The target is a cyclic nucleotide-binding domain-containing protein from Flavobacteriaceae.

Target sequence: MSIYTNIANHIALNPSEREYLDTKLRLKHIPKKTMLLEQGEVAKKFYYVDQGSLRAFNTNTKGKESTIMFAMKDWWITDMYAFMNQKPALVSIETLEKCALVELDFKAMESVLDKLPKLERYFRILFQRAYVREQLRVLDNISSDVEQRYFRFIEKYPDVSRKITQKQLASYLGVTPEFLSQIKNK

Starting minibinder sequence: MEEIFEKFIEKLQKIDFKKFSLRVIVLAFSLLQYFLIQLNNGDEDNLELVESFFDEVFELIKKDKS

Predicted complex (target, then binder):
Amino acid sequence: MSIYTNIANHIALNPSEREYLDTKLRLKHIPKKTMLLEQGEVAKKFYYVDQGSLRAFNTNTKGKESTIMFAMKDWWITDMYAFMNQKPALVSIETLEKCALVELDFKAMESVLDKLPKLERYFRILFQRAYVREQLRVLDNISSDVEQRYFRFIEKYPDVSRKITQKQLASYLGVTPEFLSQIKNK
Amino acid sequence: MEEIFEKFIEKLQKIDFKKFSLRVIVLAFSLLQYFLIQLNNGDEDNLELVESFFDEVFELIKKDKS
Repeated sequence: MSIYTNIANHIALNPSEREYLDTKLRLKHIPKKTMLLEQGEVAKKFYYVDQGSLRAFNTNTKGKESTIMFAMKDWWITDMYAFMNQKPALVSIETLEKCALVELDFKAMESVLDKLPKLERYFRILFQRAYVREQLRVLDNISSDVEQRYFRFIEKYPDVSRKITQKQLASYLGVTPEFLSQIKNK
Repeated sequence: MEEIFEKFIEKLQKIDFKKFSLRVIVLAFSLLQYFLIQLNNGDEDNLELVESFFDEVFELIKKDKS
């Protein structure tokens, strides 16, 4: 599993620490277009992406979907507020393709952080990076510089860009599908 | 709506993440995602809920001084 290579980039686990963590992780193979979390459910699991890609999205009372996040190899995904507080999720999460996912349920997460406190540093580094990325994304969404957002996304995430619909990407960038189509045809 | 976001971004930019726990970082990240959801939905009924959620998150951040 690539999860240990990813962890090793930030902290060192000795063999007994790795063995303990192994008892808490569950590898699952999930088909394309599978709902892992439905909006309104308590988010009981945190997923590491060993292979594949996913999206998180919100559906409002009028049926409008807003894609909030994509996740790919070496990322973690869940509704973090819902998961940490064991509350109803604000997003649904679905696979965009066949995935190999490593699951960590809430109880296991608590046990792991208690037993292996150095994993707090690992998650802190990853979530600080995620926070900065989301802060920039929110700022970009309230600006008019959509062409740059599109080309940066395509350049940075070429694999995800091939696996999502134009409608899903448009909602992620905060634009209409028609406007996105105009950018692509220039 | 952008005015609400600008207020909260200013507060978030003052956070020194080196000093705060994983829980605080997760809450700050979730606040940004919740704001994106409300921005895309355009539902003014959620304004009170947005402000209440932000207040809850900043209360937890205050308590996490260490």

All structures and binding effects described here are computed predictions that experiments would have to confirm.

The first step puts leucine in place of Ser30, in the binder's second helix. The serine lies against the target's Tyr81 and hydrogen-bonds to its backbone. For this variant, the predicted strength of binding shrinks, and the starting design stays. The variant cannot be placed reliably on the target, so its contacts are unknown. Leucine has no hydroxyl to make the hydrogen bond and may be too bulky so close to the target's backbone.

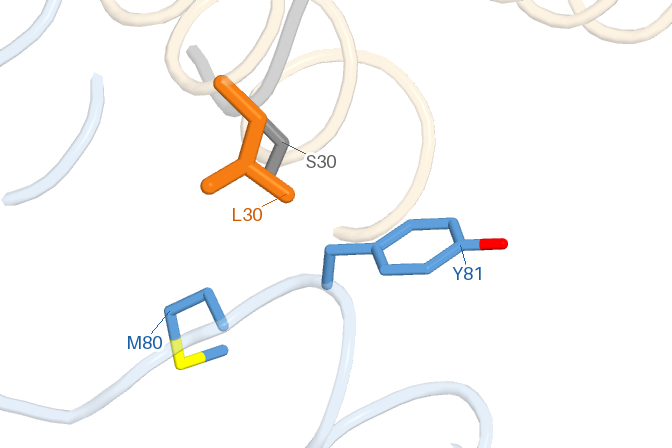
Leucine (orange) in place of the binder's Ser30 (gray), with the target's Met80 and Tyr81 in blue. Throughout, dashed lines are the polar contacts of just the one model drawn; the description keeps to bonds found in a majority of the models.

The next step tries methionine in place of Leu22, a second-helix residue that touches the target's Phe123 and Phe127. The modelled association is on par with the best design so far, and the change is not kept. Methionine reaches the same aromatic rings, which suggests that either hydrophobic side chain suits this patch. Elsewhere, the binder's Asn41 loses its hydrogen bond to the target's Asn58.

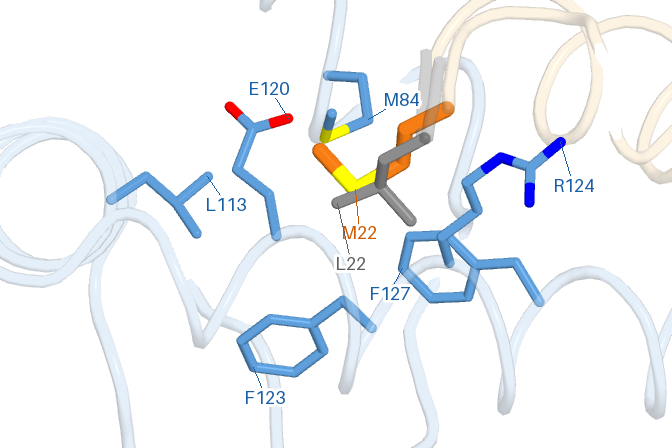
Methionine in place of Leu22, among target residues including Leu113, Phe123 and Phe127.

Valine then goes in place of Ala28, where the second helix meets the target's Tyr131. Predicted binding deteriorates, so alanine stays. No dependable bound structure emerges, but a branched side chain plausibly needs more room than the tyrosine ring leaves.

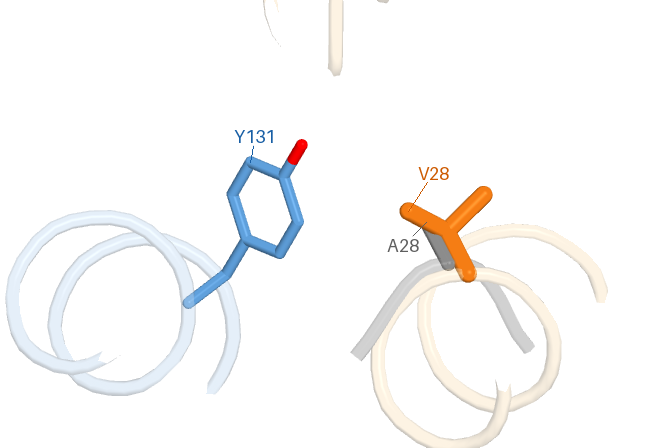
Valine in place of Ala28, beside the target's Tyr131.

One position earlier, valine is tried in place of Leu27, which rests on the target's Tyr81. The computed strength of binding falls, and the change is dropped. How this variant would sit on the target is uncertain. Valine is shorter than leucine and less suited to a helix, so either lost reach or a less stable helix could be responsible.

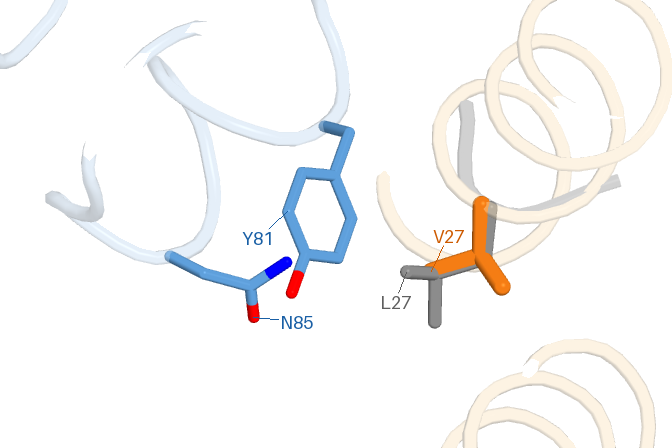
Valine in place of Leu27, with the target's Tyr81 and Asn85.

In the first helix, proline goes in place of Gln13, which only grazes the target's Gln135. For the binder carrying it, the predicted association is level with the best design so far, which is retained. Proline makes no lasting contact with the target. The binder's Ile15 now meets the target's Tyr131, while the binder's Ile25 leaves the target's Gln128. Proline may be tolerated because it falls near the end of the helix, at the margin of the interface.

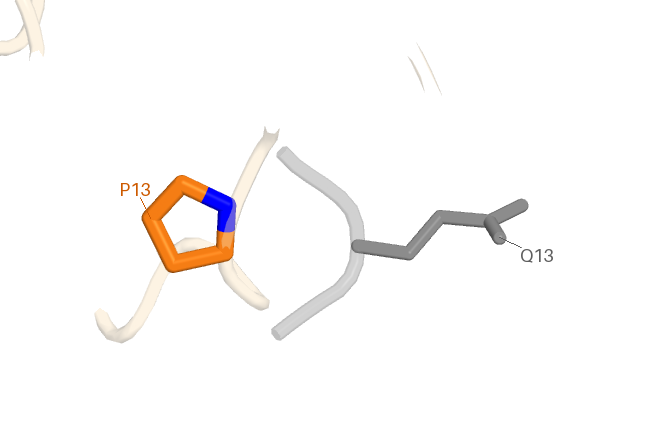
Proline in place of Gln13, with the old binder laid onto the new pose and no target residue near enough to draw.

Back in the second helix, isoleucine goes in place of Arg23, which lightly brushes the target's Met84. Binding is predicted to deteriorate, and arginine stays. The variant has no trustworthy placement, and so faint an original contact does not explain the loss.

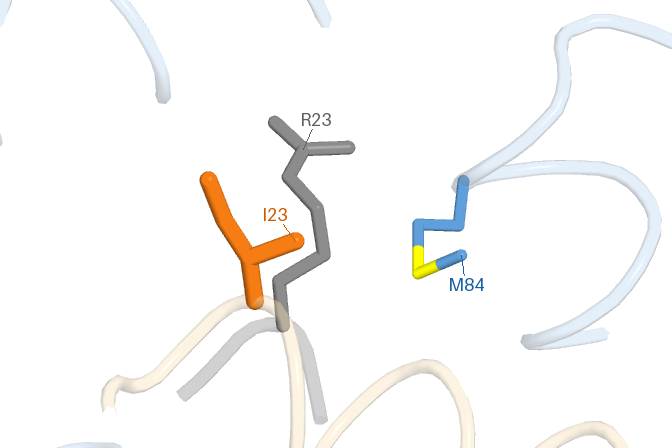
Isoleucine in place of Arg23, near the target's Met84.

A paired step puts phenylalanine in place of Ser30 and tyrosine in place of Glu56, in the third helix. Both original residues hydrogen-bond to the target's Tyr81, the serine to its backbone. For this variant, the expected strength of binding shrinks, and neither change is kept. Its bound arrangement is unresolved and the two effects cannot be separated, although crowding at position 30 would agree with the leucine result.

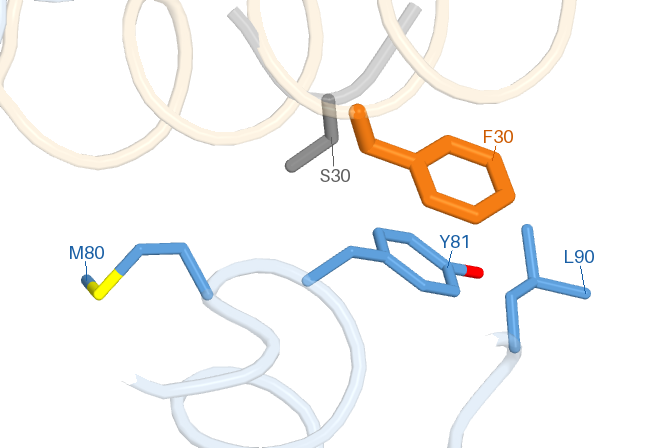
Phenylalanine in place of Ser30, with the target's Met80, Tyr81 and Leu90.

Another pair combines tyrosine in place of Ile9, in the first helix, with valine in place of Leu27. Ile9 just reaches the target's Gln135, and Leu27 lies on the target's Tyr81. The modelled association is disfavored relative to the best design so far, and the pair is discarded. The new contacts cannot be read with confidence. Since the valine is unfavorable alone, this shows only that the tyrosine does not rescue it.

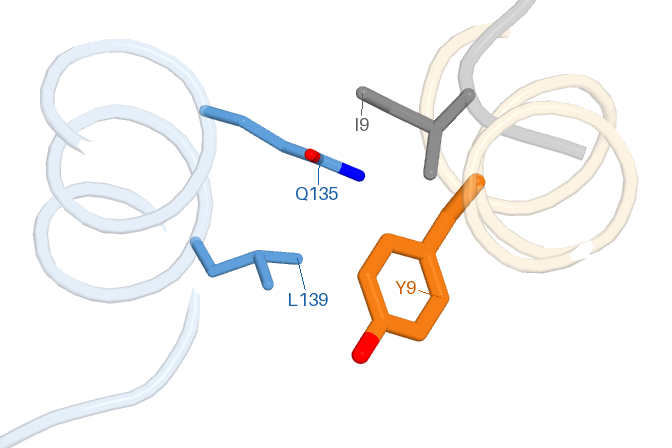
Tyrosine in place of Ile9, near the target's Gln135 and Leu139.

Proline is next tried in place of Ser30, the binder's link to the backbone of the target's Tyr81. Computed binding deteriorates, and serine is retained. No reliable complex is obtained. Proline removes the hydroxyl and probably distorts the middle of the helix. Leucine, phenylalanine and proline all lack serine's side-chain hydrogen bond and are all larger, so the value of the bond cannot be told apart from that of small size.

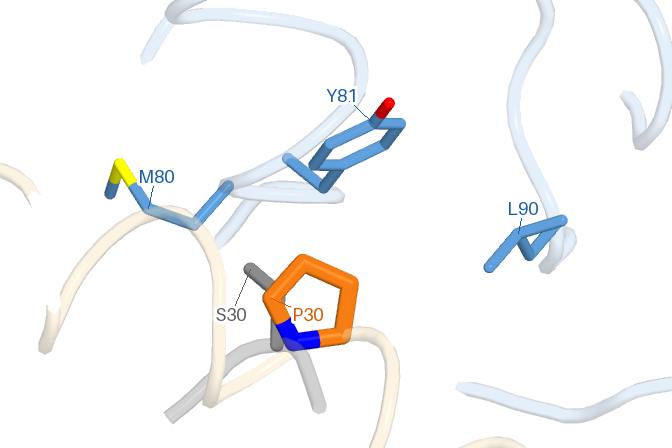
Proline in place of Ser30, with the target's Met80, Tyr81 and Leu90.

The following step puts aspartate in place of Asn41 and histidine in place of Glu56. Asn41, in the loop after the second helix, hydrogen-bonds to the target's Asn58 and touches its Asn60, while Glu56 bonds to the target's Tyr81. The predicted strength of binding persists, and the changes are not adopted. Aspartate hydrogen-bonds to Asn60 instead, and histidine holds no stable contact. The Glu56 bond therefore seems dispensable, unless the aspartate makes up for its loss.

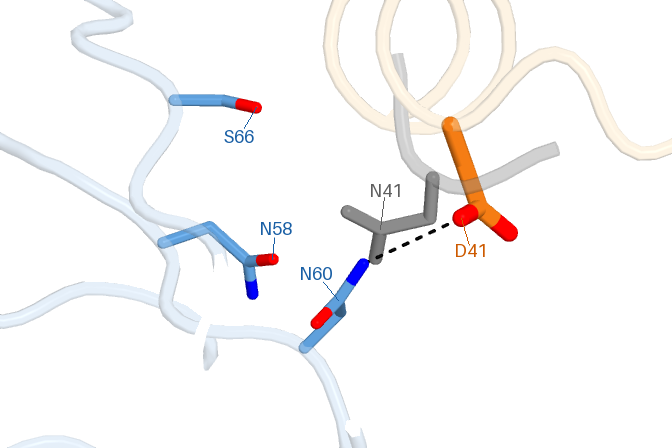
Aspartate in place of Asn41, with the target's Asn58, Asn60 and Ser66.

Aspartate in place of Gln13 comes next, together with histidine in place of Leu39, late in the second helix. Gln13 skims the target's Gln135, and Leu39 skims the target's Asn141 and Ile142. For the binder carrying both, the computed association matches the best design so far, so the starting sequence stands. Aspartate gains a hydrogen bond to Gln135, whereas histidine has no consistent partner. Both positions may matter little here, or a gain and a loss may cancel.

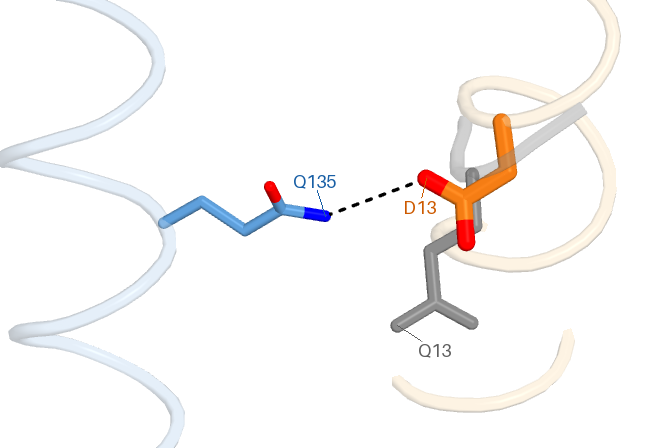
Aspartate in place of Gln13, beside the target's Gln135.

The second helix then receives alanine in place of Leu36 and proline in place of Leu39. Leu36 nestles against the target's Arg137, Val138 and Asn141, while Leu39 has only glancing contact with the target's Asn141 and Ile142. Modelled binding deteriorates, and both leucines stay. The variant's position on the target is uncertain. Alanine gives up hydrophobic surface and proline may break the helix, and either could account for the result.

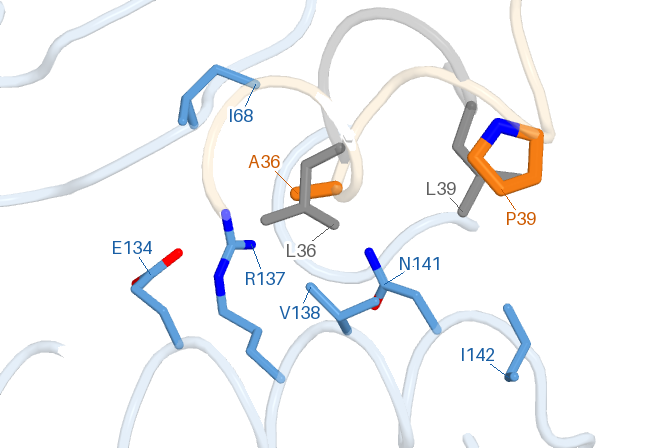
Alanine in place of Leu36 and proline in place of Leu39, laid onto the earlier design's pose, with target residues including Arg137, Val138, Asn141 and Ile142.

In the loop between the first two helices, tyrosine goes in place of Phe17, which lies against the target's Gln128 and Tyr131. For this variant, the predicted strength of binding grows greatly, and it becomes the best design so far. Tyrosine keeps those partners and also reaches the target's Val132. The second helix adjusts too: Ile25 gains the target's Tyr131 and Phe29 gains the target's Phe127, while Leu22, Ile25 and Val26 lose the target's Phe127, Arg124 and Met84, respectively. The hydroxyl may suit a partly exposed site while the ring preserves the packing, but no new hydrogen bond appears, and the contacts do not fully explain so large a gain.

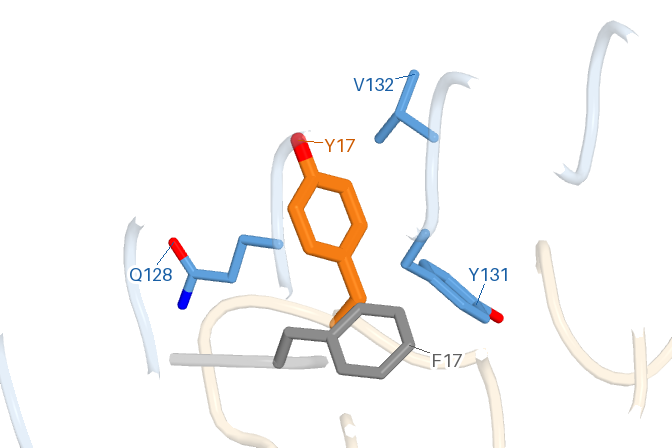
Tyrosine in place of Phe17, with the target's Gln128, Tyr131 and Val132.

With Tyr17 carried forward, leucine goes in place of the neighboring Lys18 and isoleucine in place of Glu56. In this design they make only slight contact with the target's Gln128 and Tyr81, respectively. The predicted association is strongly disfavored relative to the best design so far, and both changes are dropped. Leucine still only brushes Gln128, and isoleucine has no steady partner. The binder's Phe8 gains the target's Val138, and the binder's Glu2 loses the target's Ile142. These small shifts hardly explain the drop. Trading charged, probably exposed residues for hydrophobic ones may destabilize the binder, though neither change is isolated.

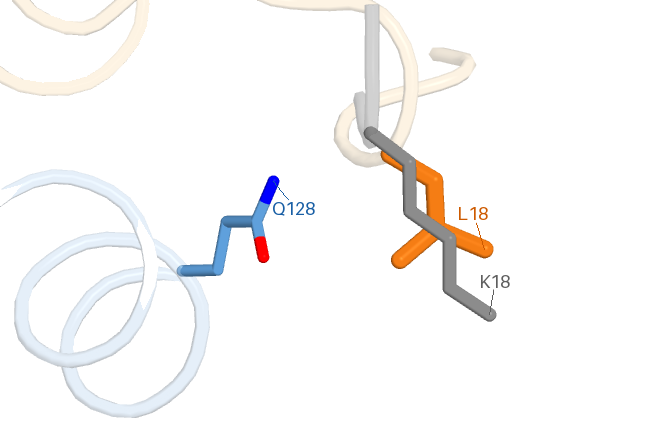
Leucine in place of Lys18, near the target's Gln128.

The next step puts lysine in place of Glu6, in the first helix, and tyrosine in place of Phe53, in the third. Glu6 touches the target's Ile142, and Phe53 the target's Tyr81. Predicted binding improves, and both changes enter the best design so far. Lysine scarcely reaches Ile142, while tyrosine stays on Tyr81. The binder's Gln13 gains a hydrogen bond to the target's Gln135, and the binder's Val26 and Leu27 close onto the target's Met84. The benefit may come from better seating of the binder as a whole and cannot be assigned to either change.

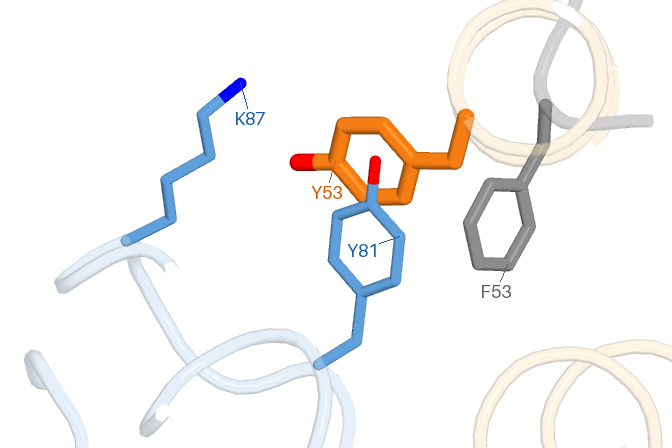
Tyrosine in place of Phe53, with the target's Tyr81 and Lys87.

Glutamine then goes in place of Asn41. This loop residue now hydrogen-bonds to the target's backbone at Asn58 and Lys64 and to the side chains of its Asn58 and Asn60, and lies against its Asn60, Lys64 and Ser66. The computed strength of binding persists, and asparagine stays. Glutamine preserves the hydrogen bonds, probably because it offers the same amide group. Nearby, the binder's Asn40 gains a bond to the target's Ser66, while the binder's Asp43 loses its bond to the target's Thr61.

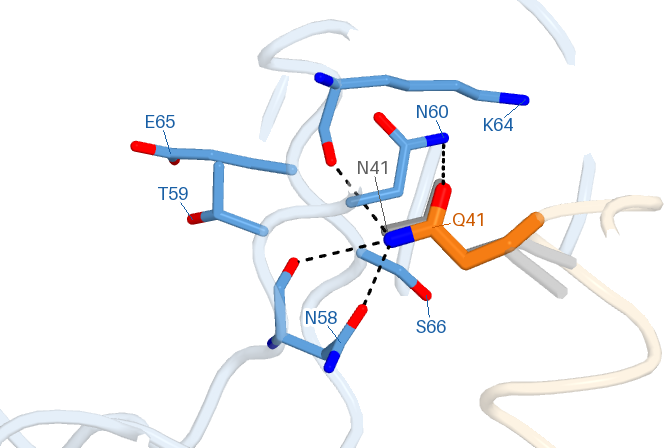
Glutamine in place of Asn41, among target residues including Asn58, Asn60, Lys64 and Ser66.

Isoleucine is tried in place of Leu36, which sits against the target's Arg137, Val138 and Asn141. The modelled association is on par with the best design so far, and leucine is kept. Isoleucine touches the same residues, suggesting that similar hydrophobic bulk suffices here. The binder's Ile9 and Gln13 both lose contact with the target's Gln135, at no evident net cost.

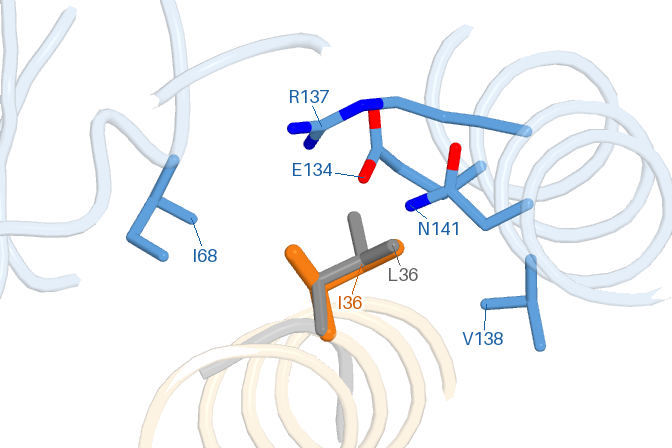
Isoleucine in place of Leu36, with target residues including Arg137, Val138 and Asn141.

Isoleucine in place of Arg23 is now tried on the updated design, where the arginine lies against the target's Met84 and hydrogen-bonds to its Asn85. Predicted binding deteriorates sharply, and the change is rejected. Isoleucine only grazes Met84 and cannot bond to Asn85, and the binder's Ile9 and Gln13 lose the target's Gln135. The previous step tolerates that same loss at Gln135, so the likelier cause is removal of the long, charged side chain, which would also fit the earlier result at position 23.

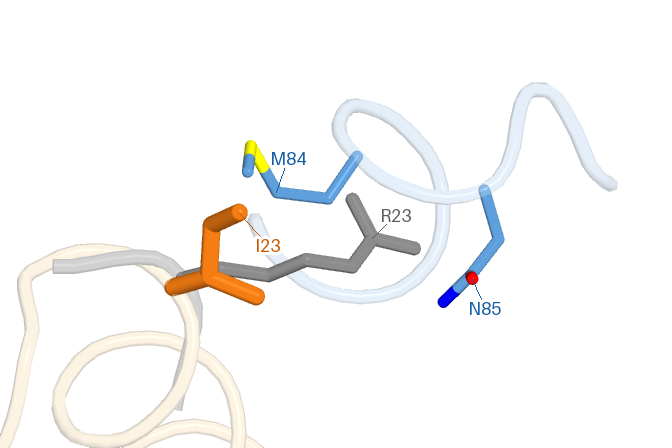
Isoleucine in place of Arg23, with the target's Met84 and Asn85.

The best design overall carries lysine in place of Glu6, tyrosine in place of Phe17 and tyrosine in place of Phe53. It is predicted to bind far better than the start, and its interface is modelled with confidence.

Final sequence: MEEIFKKFIEKLQKIDYKKFSLRVIVLAFSLLQYFLIQLNNGDEDNLELVESYFDEVFELIKKDKS

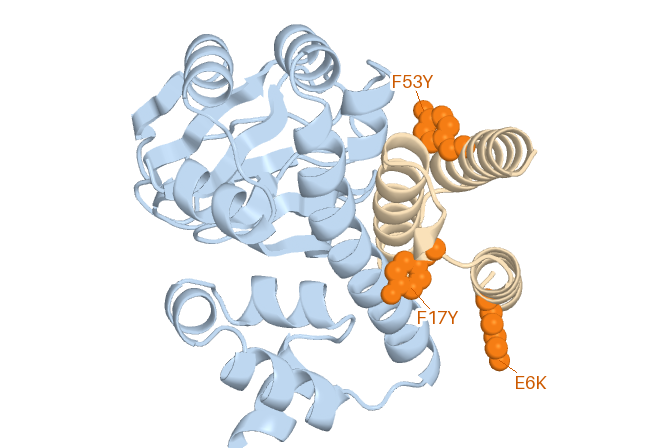
The whole final complex, with the target in pale blue, the binder in pale orange and the side chains that differ from the start as orange spheres.

The predictions favor a binder whose second helix carries the interface. Its Leu22, Ile25, Val26, Phe29 and Leu32 cover a largely hydrophobic surface that includes the target's Met80, Met84, Phe123, Phe127, Tyr131 and Val138. Along that helix, they favor leucine or methionine at 22, arginine at 23, leucine over valine at 27, a small alanine at 28, a small hydrogen-bonding serine at 30, and leucine or isoleucine at 36. In the binder's loops, tyrosine at 17, against the target's Gln128, Tyr131 and Val132, gives the clearest predicted gain, and position 41 suits a hydrogen-bonding side chain such as asparagine or glutamine. Lysine at 6 and tyrosine at 53 are supported only as a pair, while position 13 appears tolerant.

The predictions argue against larger side chains at binder positions 28 and 30, proline at 30, and isoleucine at 23. On the evidence of paired changes only, they also discourage alanine at 36 with proline at 39, and hydrophobic replacements for the charged Lys18 and Glu56.